Interviewer: The target is a bacterial HicB-like antitoxin domain-containing protein.

Target sequence: MHYAIVIEKAEGDYSAYAPNLPGCVTTGATIKEVEQNMKEAIALHLEGLREEGLPVPDSTTNCEYIEA

Starting nanobody: QVQLQESGGGLVMTGGSLRLSCAVSGRTDNITVYAWFRQAPGKEREFVSGMWTRSSYSYSADSVKDRFTISRDKTKNTVYLQMNSLKPEDTAVYYCAAVDAKPYALIQRLRWYDYWGQGTQVTVSS

The two are predicted to dock like this:
Amino acid sequence: MHYAIVIEKAEGDYSAYAPNLPGCVTTGATIKEVEQNMKEAIALHLEGLREEGLPVPDSTTNCEYIEA
Amino acid sequence: QVQLQESGGGLVMTGGSLRLSCAVSGRTDNITVYAWFRQAPGKEREFVSGMWTRSSYSYSADSVKDRFTISRDKTKNTVYLQMNSLKPEDTAVYYCAAVDAKPYALIQRLRWYDYWGQGTQVTVSS
């Protein structure tokens, strides 16, 4: 299963969040580090949902770049 | 160490507004999340609203998302919760909380928070 993430440049590093998993946030010095941290954060979020017996959210966000 | 001190609670009528403040002191340069939680009598502490300090990302519980706004004034080292359109069910003790030095967090999860204030009472009457 794949979840979209949004990566933003911050002061000297990067941050990211997952639109379909509210509350999952990360930071990292490089985009690759942010992606690795996001994998861990998503895994923990999904594990928590399963432990509470809650449904796993659908991956419904589709992202596109549009030429302006 | 980080200290959090809430203020601004009180009695307010249904439909009214209130702004809570959280004064932050100590070593704050590594704080990654600020959030507000609340606890009504006989209930568990629940997430209200939180913000990531490294971006403009914020997230609020569905029950308050169109009525409450978290914000921060870096020059005053103060975190705010603007509460509009208050309802009796918003009555609770409100707590400010912070996450220290973590590369990721699940901001609605109480277990991630390292520092807590002592709370401020908000009472919404009809």
């Amino acid at each position: 299963m794949h979840y979209a993430i949004v990566i933003e440049k911050a002061e000297g590093d990067y941050s990211a969040y997952a639109p379909n998993l509210p509350g999952c946030v990360t930071t990292g010095a490089t985009i690759k580090e942010v992606e690795q941290n996001m994998k861990e954060a998503i895994a923990l979020h999904l594990e928590g949902l399963r432990e509470e017996g809650l449904p796993v959210p659908d991956s419904t966000t589709n992202c596109e770049y549009i030429e302006a | 160490q980080v200290q959090l001190q809430e203020s601004g609670g009180g009695l307010v009528m249904t439909g009214g507004s209130l702004r809570l403040s959280c004064a932050v002191s100590g070593r704050t340069d590594n704080i990654t999340v600020y959030a507000w939680f609340r606890q009504a009598p006989g209930k568990e502490r629940e997430f209200v609203s939180g913000m990531w300090t490294r971006s403009s990302y914020s997230y609020s519980a569905d029950s308050v998302k169109d009525r409450f706004t978290i914000s921060r004034d870096k020059t005053k080292n103060t975190v705010y919760l603007q509460m509009n359109s208050l309802k009796p069910e918003d009555t609770a003790v409100y707590y400010c909380a912070a996450v220290d030095a973590k590369p990721y967090a699940l901001i609605q999860r109480l277990r991630w928070y390292d520092y807590w204030g002592q709370g401020t009472q908000v009472t919404v009457s009809s």

Designer: Every structure and binding outcome here is predicted, and none is measured.

Interviewer: With residues numbered sequentially along each chain, does Y104M make a stronger or weaker binder?

Designer: Weaker, by prediction. Tyr104 in the binder's CDR3 lies against target Thr26 and the helix residues Asn37, Glu40, Ala41 and Leu44, and hydrogen-bonds to Glu40. With methionine, the binder cannot be placed reliably. A flexible chain may be a poor substitute for the ring. The starting design stays as the template.

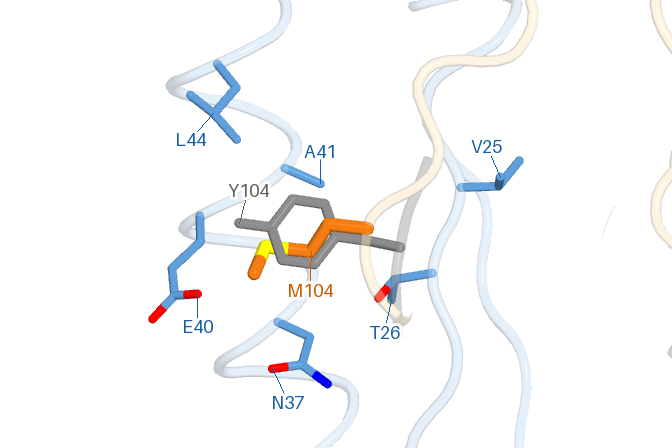
Y104M near target Thr26, Glu40 and Leu44, with the old side chain gray, the new one orange and target residues blue. Dashes in these pictures mark polar contacts in a single prediction; the description keeps to bonds found in a majority of the models.

Interviewer: Would W52M hurt how the binder sticks?

Designer: No, it is predicted to help. In CDR2, Trp52 covers target strand residues Val25, Thr26 and Thr27 and hydrogen-bonds to the Thr26 backbone. Methionine rests against target Ser15 and Val25, while binder Arg54 loses its hydrogen bond to the target's Glu11 backbone. Those losses don't explain a gain, though a slimmer side chain may fit more easily. W52M joins the template.

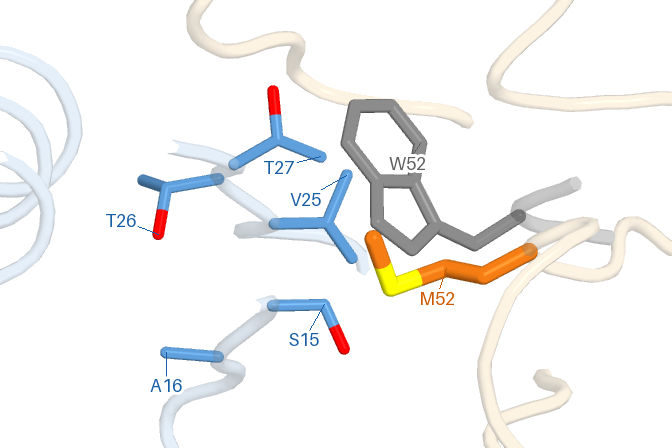
W52M beside target Ser15, Val25, Thr26 and Thr27.

Interviewer: True or false: Y57S/A105S strengthens binding.

Designer: False; predicted binding gets far weaker. CDR2's Tyr57 touches target Tyr17 and Val25 and hydrogen-bonds to the Gly23 backbone, while CDR3's Ala105 pairs backbone to backbone with Val25. The serines leave no trustworthy bound arrangement. Losing the ring is a plausible cause, but either swap could contribute.

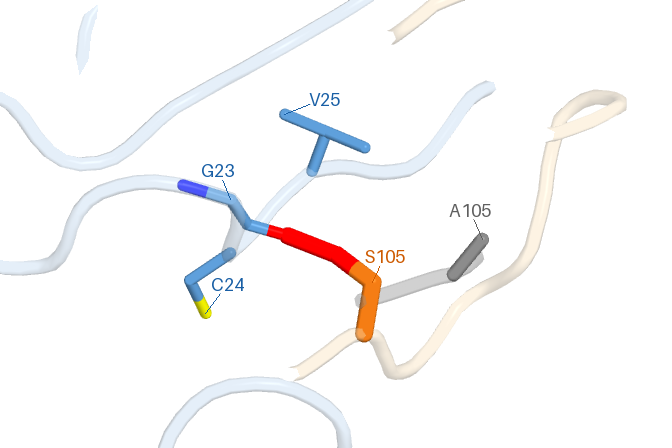
A105S beside target Gly23, Cys24 and Val25.

Interviewer: With Y57R/Y104T, would you call the binder stronger or weaker?

Designer: Weaker, as modelled. Binder Arg57 makes a salt bridge with target Glu8 and a hydrogen bond to Tyr17, but gives up Val25 and Gly23. Binder Thr104 reaches only Ala41 on the target helix. Neighbouring contacts shift too, with binder Tyr59 gaining target Val25 as binder Ile107 loses it. The new polar bonds apparently cannot repay the lost packing.

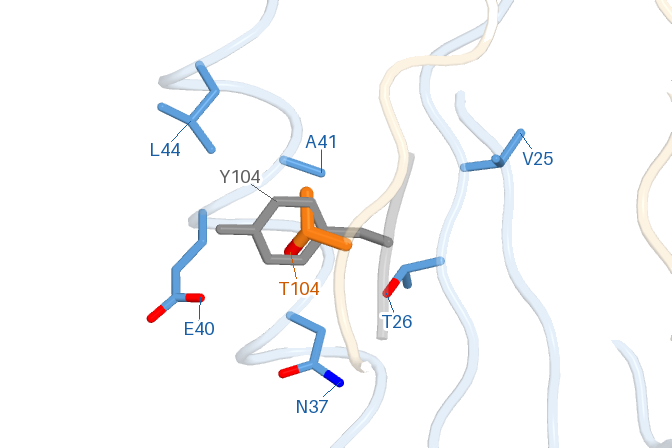
Y104T near target Asn37, Glu40, Ala41 and Leu44.

Interviewer: Would T32I/Y57D hurt binding?

Designer: Yes, it's predicted to hurt. Position 32 in CDR1 only grazes target Thr27 with either residue. Binder Asp57 still meets target Tyr17, but loses Val25 and the Gly23 bond, and brings a negative charge close to Glu8. Repulsion and lost contact are the likely costs.

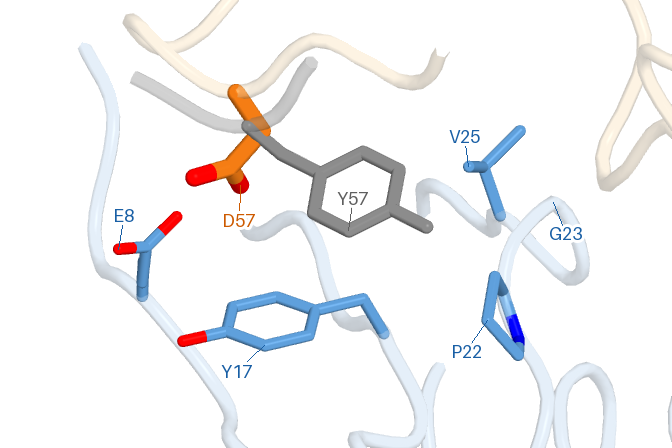
Y57D near target Glu8, Tyr17, Gly23 and Val25.

Interviewer: True or false: M52T/Y104H strengthens binding.

Designer: False; binding is expected to weaken. Binder Thr52 keeps target Val25 but no longer reaches Ser15. Binder His104 keeps target Thr26 and Ala41 but lets go of Asn37, Glu40 and Leu44. Both smaller, more polar residues cover less of the target, so they may share the blame.

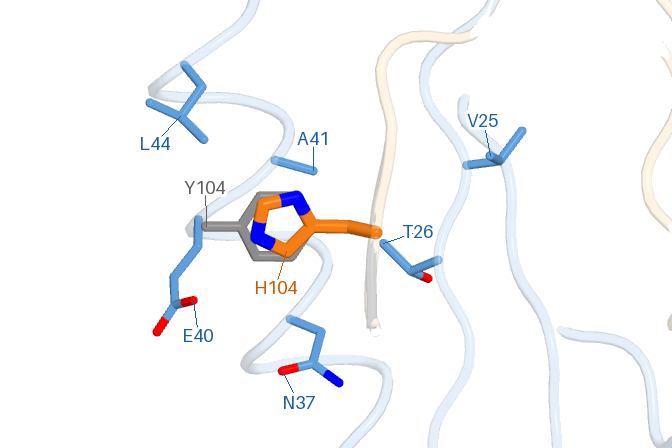
Y104H near target Thr26, Glu40 and Ala41.

Interviewer: Does V33F/I107L give a stronger or weaker binder?

Designer: Neither; the prediction is comparable, so the template stays. In CDR1, Phe33 settles against target Val25, which valine only brushes, and binder Pro103 gains target Asn37. In CDR3, Leu107 reproduces isoleucine's backbone bond to target Gly23 and its packing against Gly23 and Val25. The added contact brings no evident benefit.

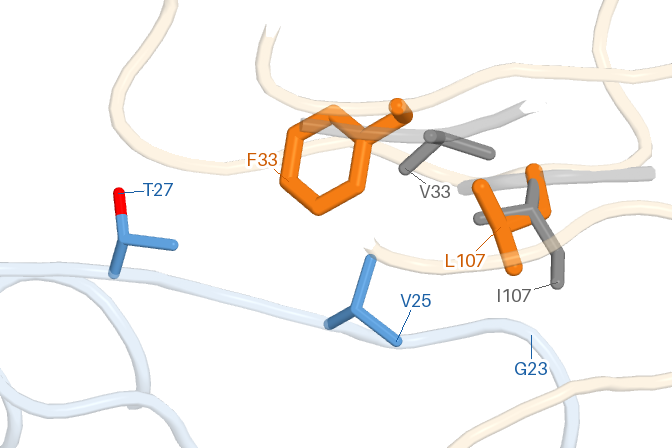
V33F/I107L beside target Gly23, Val25 and Thr27.

Interviewer: Would R54H/P103H hurt the binder's grip?

Designer: Yes, the predicted grip loosens. CDR2's Arg54 forms a salt bridge with target Asp13, whereas histidine, mostly uncharged, just leans on target Ala10. In CDR3, His103 preserves proline's backbone bond with target Thr27 and adds contact with Asn37. The missing charge pair is the likelier cause, though this trial doesn't isolate it.

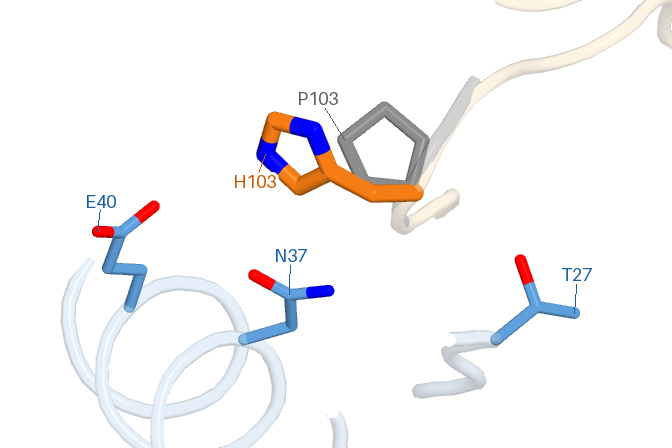
P103H near target Thr27, Asn37 and Glu40.

Interviewer: True or false: Y59W/Y104R strengthens binding.

Designer: False; computed binding gets weaker. CDR2's Trp59 keeps tyrosine's contact with target Pro22 and adds Gly23, but binder Arg104 only skims target Val25 and Ala41. Binder Ala105 now meets the target helix, and CDR3 loses its backbone bonds to target Val25 and Thr27, along with its contact with Cys24. A long, charged residue at 104 may pull the loop off that strand.

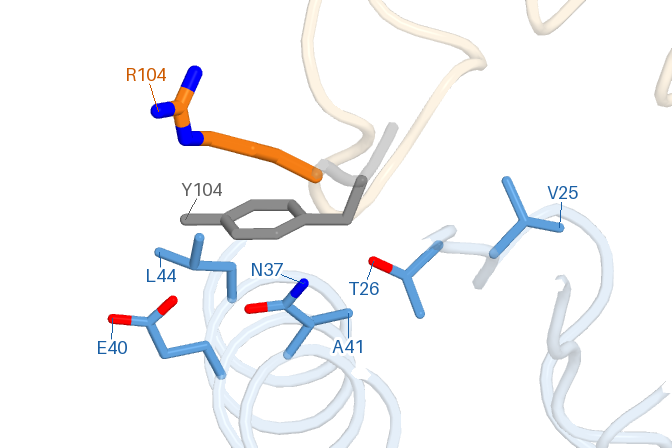
Y104R near target Val25, Glu40, Ala41 and Leu44.

Interviewer: With S56T/Y104I, is the result stronger or weaker?

Designer: Stronger, by prediction, and both swaps enter the template. Position 56 in CDR2 hardly reaches target Glu8 before or after. Binder Ile104 sits against target Asn37, Glu40 and Ala41 without tyrosine's hydrogen bond, so that bond appears dispensable. A stiff, branched hydrophobe may suit the helix better than flexible methionine or the more polar replacements, although S56T could contribute.

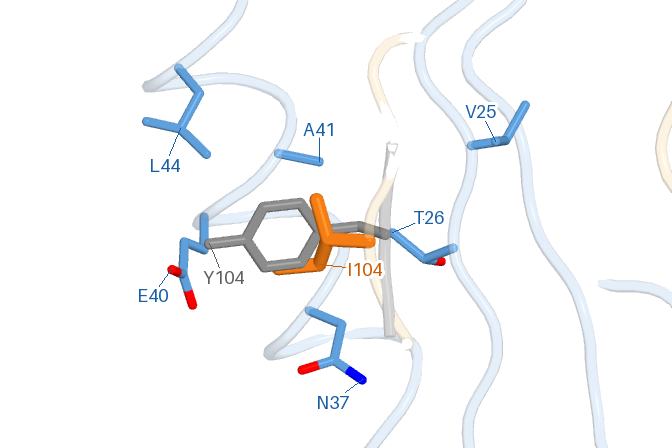
Y104I beside target Asn37, Glu40 and Ala41.

Interviewer: Would T32H/V33I hurt binding?

Designer: Yes, it's expected to. In CDR1, His32 makes fuller contact with target Thr27 than threonine does, while Ile33, like valine, stays at the fringe of target Val25. Binder Ile104 also gains target Thr26. These contacts don't account for the decline.

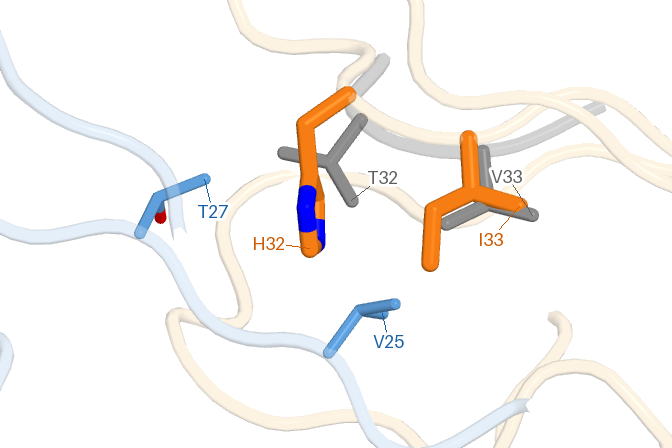
T32H/V33I near target Val25 and Thr27.

Interviewer: True or false: Y59W alone strengthens binding.

Designer: False; predicted binding is essentially unchanged, and the template keeps Tyr59. Either ring now covers target loop residues Pro22 and Gly23, though with tryptophan binder Gln108 loses its hydrogen bond to the Pro22 backbone. This suggests that Y104R is the harmful half of the earlier pair.

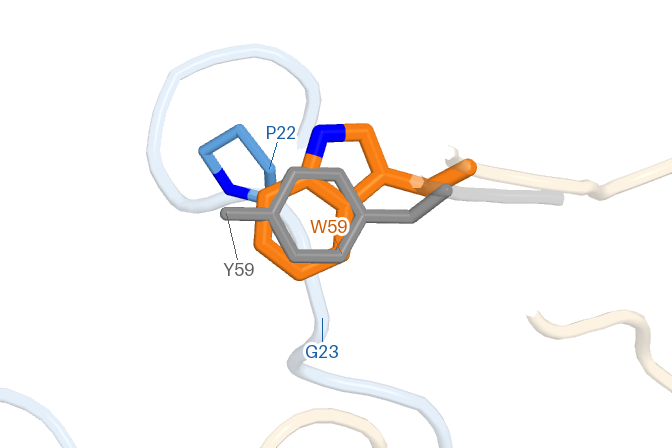
Y59W beside target Pro22 and Gly23.

Interviewer: Would you call A105V/I107M stronger or weaker?

Designer: Stronger, as computed, so the template takes both. Binder Val105 keeps the backbone bond with target Val25. Binder Met107 keeps the one with target Gly23 and still lies over Gly23 and Val25. Elsewhere, binder Arg54 loses a contact with target Ala10. A snugger hydrophobic fit is possible, but the contacts show neither why the pair helps nor which swap matters.

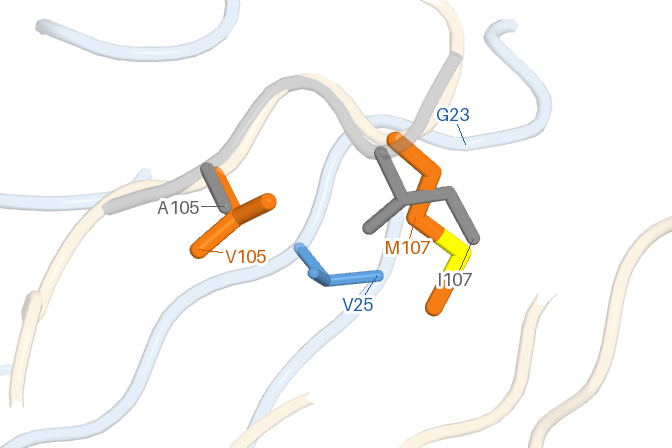
A105V/I107M beside target Gly23 and Val25.

Interviewer: Would S55K/Y57N hurt how it sticks?

Designer: Yes, that is the prediction. CDR2's Ser55 hydrogen-bonds to target Glu8, while lysine touches Glu8 without forming a salt bridge, despite the opposite charge. Binder Asn57 keeps target Tyr17 but loses Val25 and the Gly23 bond. Every trial replacing Tyr57 so far fares worse, though always alongside another swap.

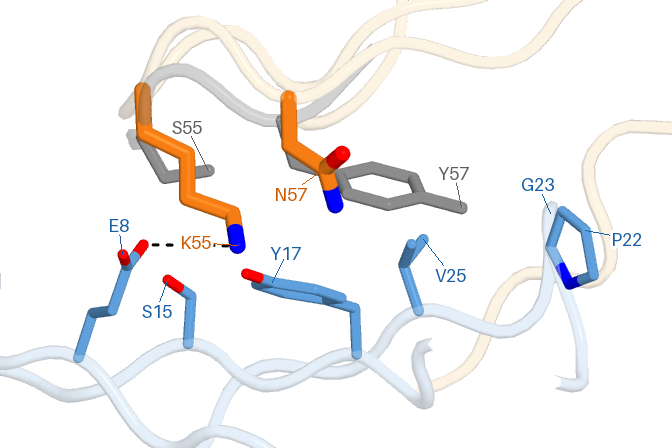
S55K/Y57N near target Glu8, Tyr17, Gly23 and Val25.

Interviewer: True or false: N30S/A101N strengthens binding.

Designer: False; modelled binding is about the same. Neither position 30 in CDR1 nor 101 in CDR3 makes lasting contact with the target, before or after, which probably explains the tolerance. Neither swap is kept.

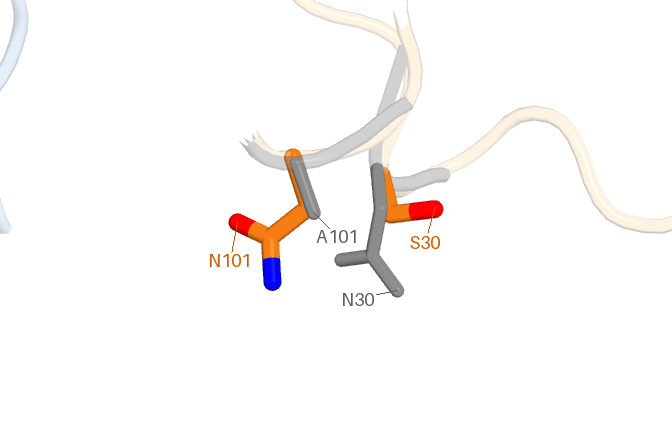
N30S/A101N, with no target residue close enough to draw.

Interviewer: And N30S by itself, stronger or weaker?

Designer: Neither; it's predicted to be comparable, and the template stands. Serine, like asparagine, finds no consistent partner on the target. Binder Arg54 loses some packing against target Asp13, at no apparent cost.

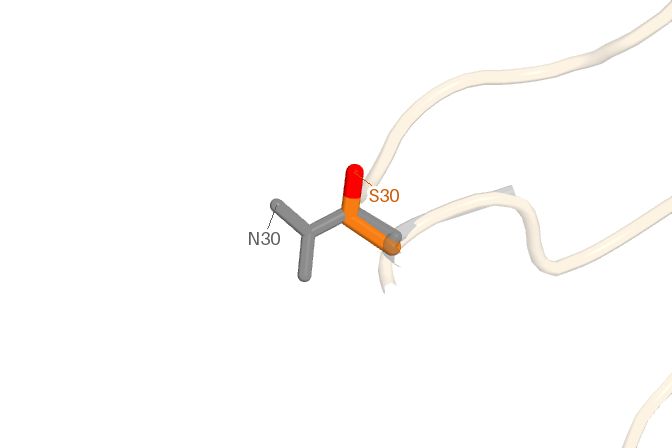
N30S, with no target residue near enough to show.

Interviewer: Would V105M hurt binding?

Designer: Yes, it's predicted to hurt badly. Binder Met105 retains the backbone bond with target Val25 and even adds packing against it, so the contacts don't explain the drop. Perhaps a long side chain is hard to accommodate where the backbones run so close.

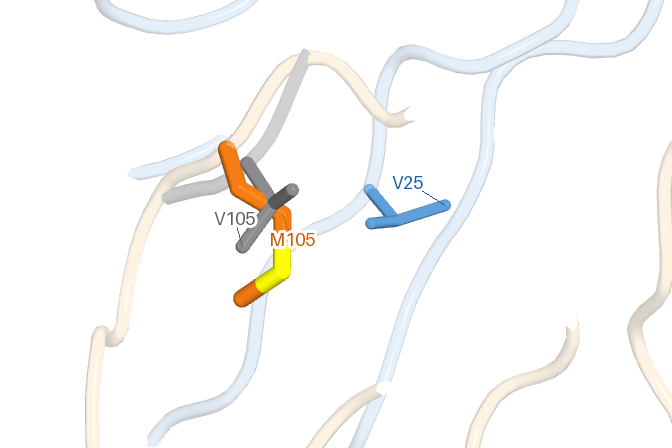
V105M beside target Val25.

Interviewer: Which design comes out best overall?

Designer: The template carrying W52M/S56T/Y104I/A105V/I107M. It is predicted to bind far better than the start, with a confidently modelled interface.

Final sequence: QVQLQESGGGLVMTGGSLRLSCAVSGRTDNITVYAWFRQAPGKEREFVSGMMTRSTYSYSADSVKDRFTISRDKTKNTVYLQMNSLKPEDTAVYYCAAVDAKPIVLMQRLRWYDYWGQGTQVTVSS

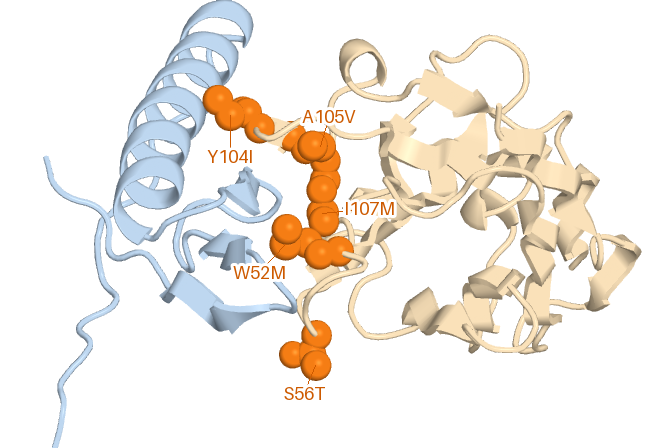
The final complex, with the target pale blue, the binder pale orange and side chains that differ from the start as orange spheres.

Interviewer: So what does this target want from a binder?

Designer: The predictions favor a CDR3 whose backbone pairs with target Thr27, Val25 and Gly23, through binder Pro103, Val105 and Met107. Position 105 does well small and nonpolar, while 107 accepts several aliphatic residues, with Val105 and Met107 the best pairing tried. Against the target helix, they favor the binder's branched Ile104. Binder Leu106 and Trp112 cover target Leu44, and binder Arg109 pairs with target Glu52, though those positions go untested.

In CDR2, they favor methionine at 52 over target Ser15 and Val25, arginine at 54 for Asp13, serine at 55 for Glu8, tyrosine at 57 across Tyr17 and Val25, and an aromatic ring at 59 on Pro22. They argue against methionine at 104 or 105 and, less directly because the swaps come in pairs, against threonine, histidine or arginine at 104, or giving up Tyr57 or Arg54. Extra CDR1 contact brings no predicted gain.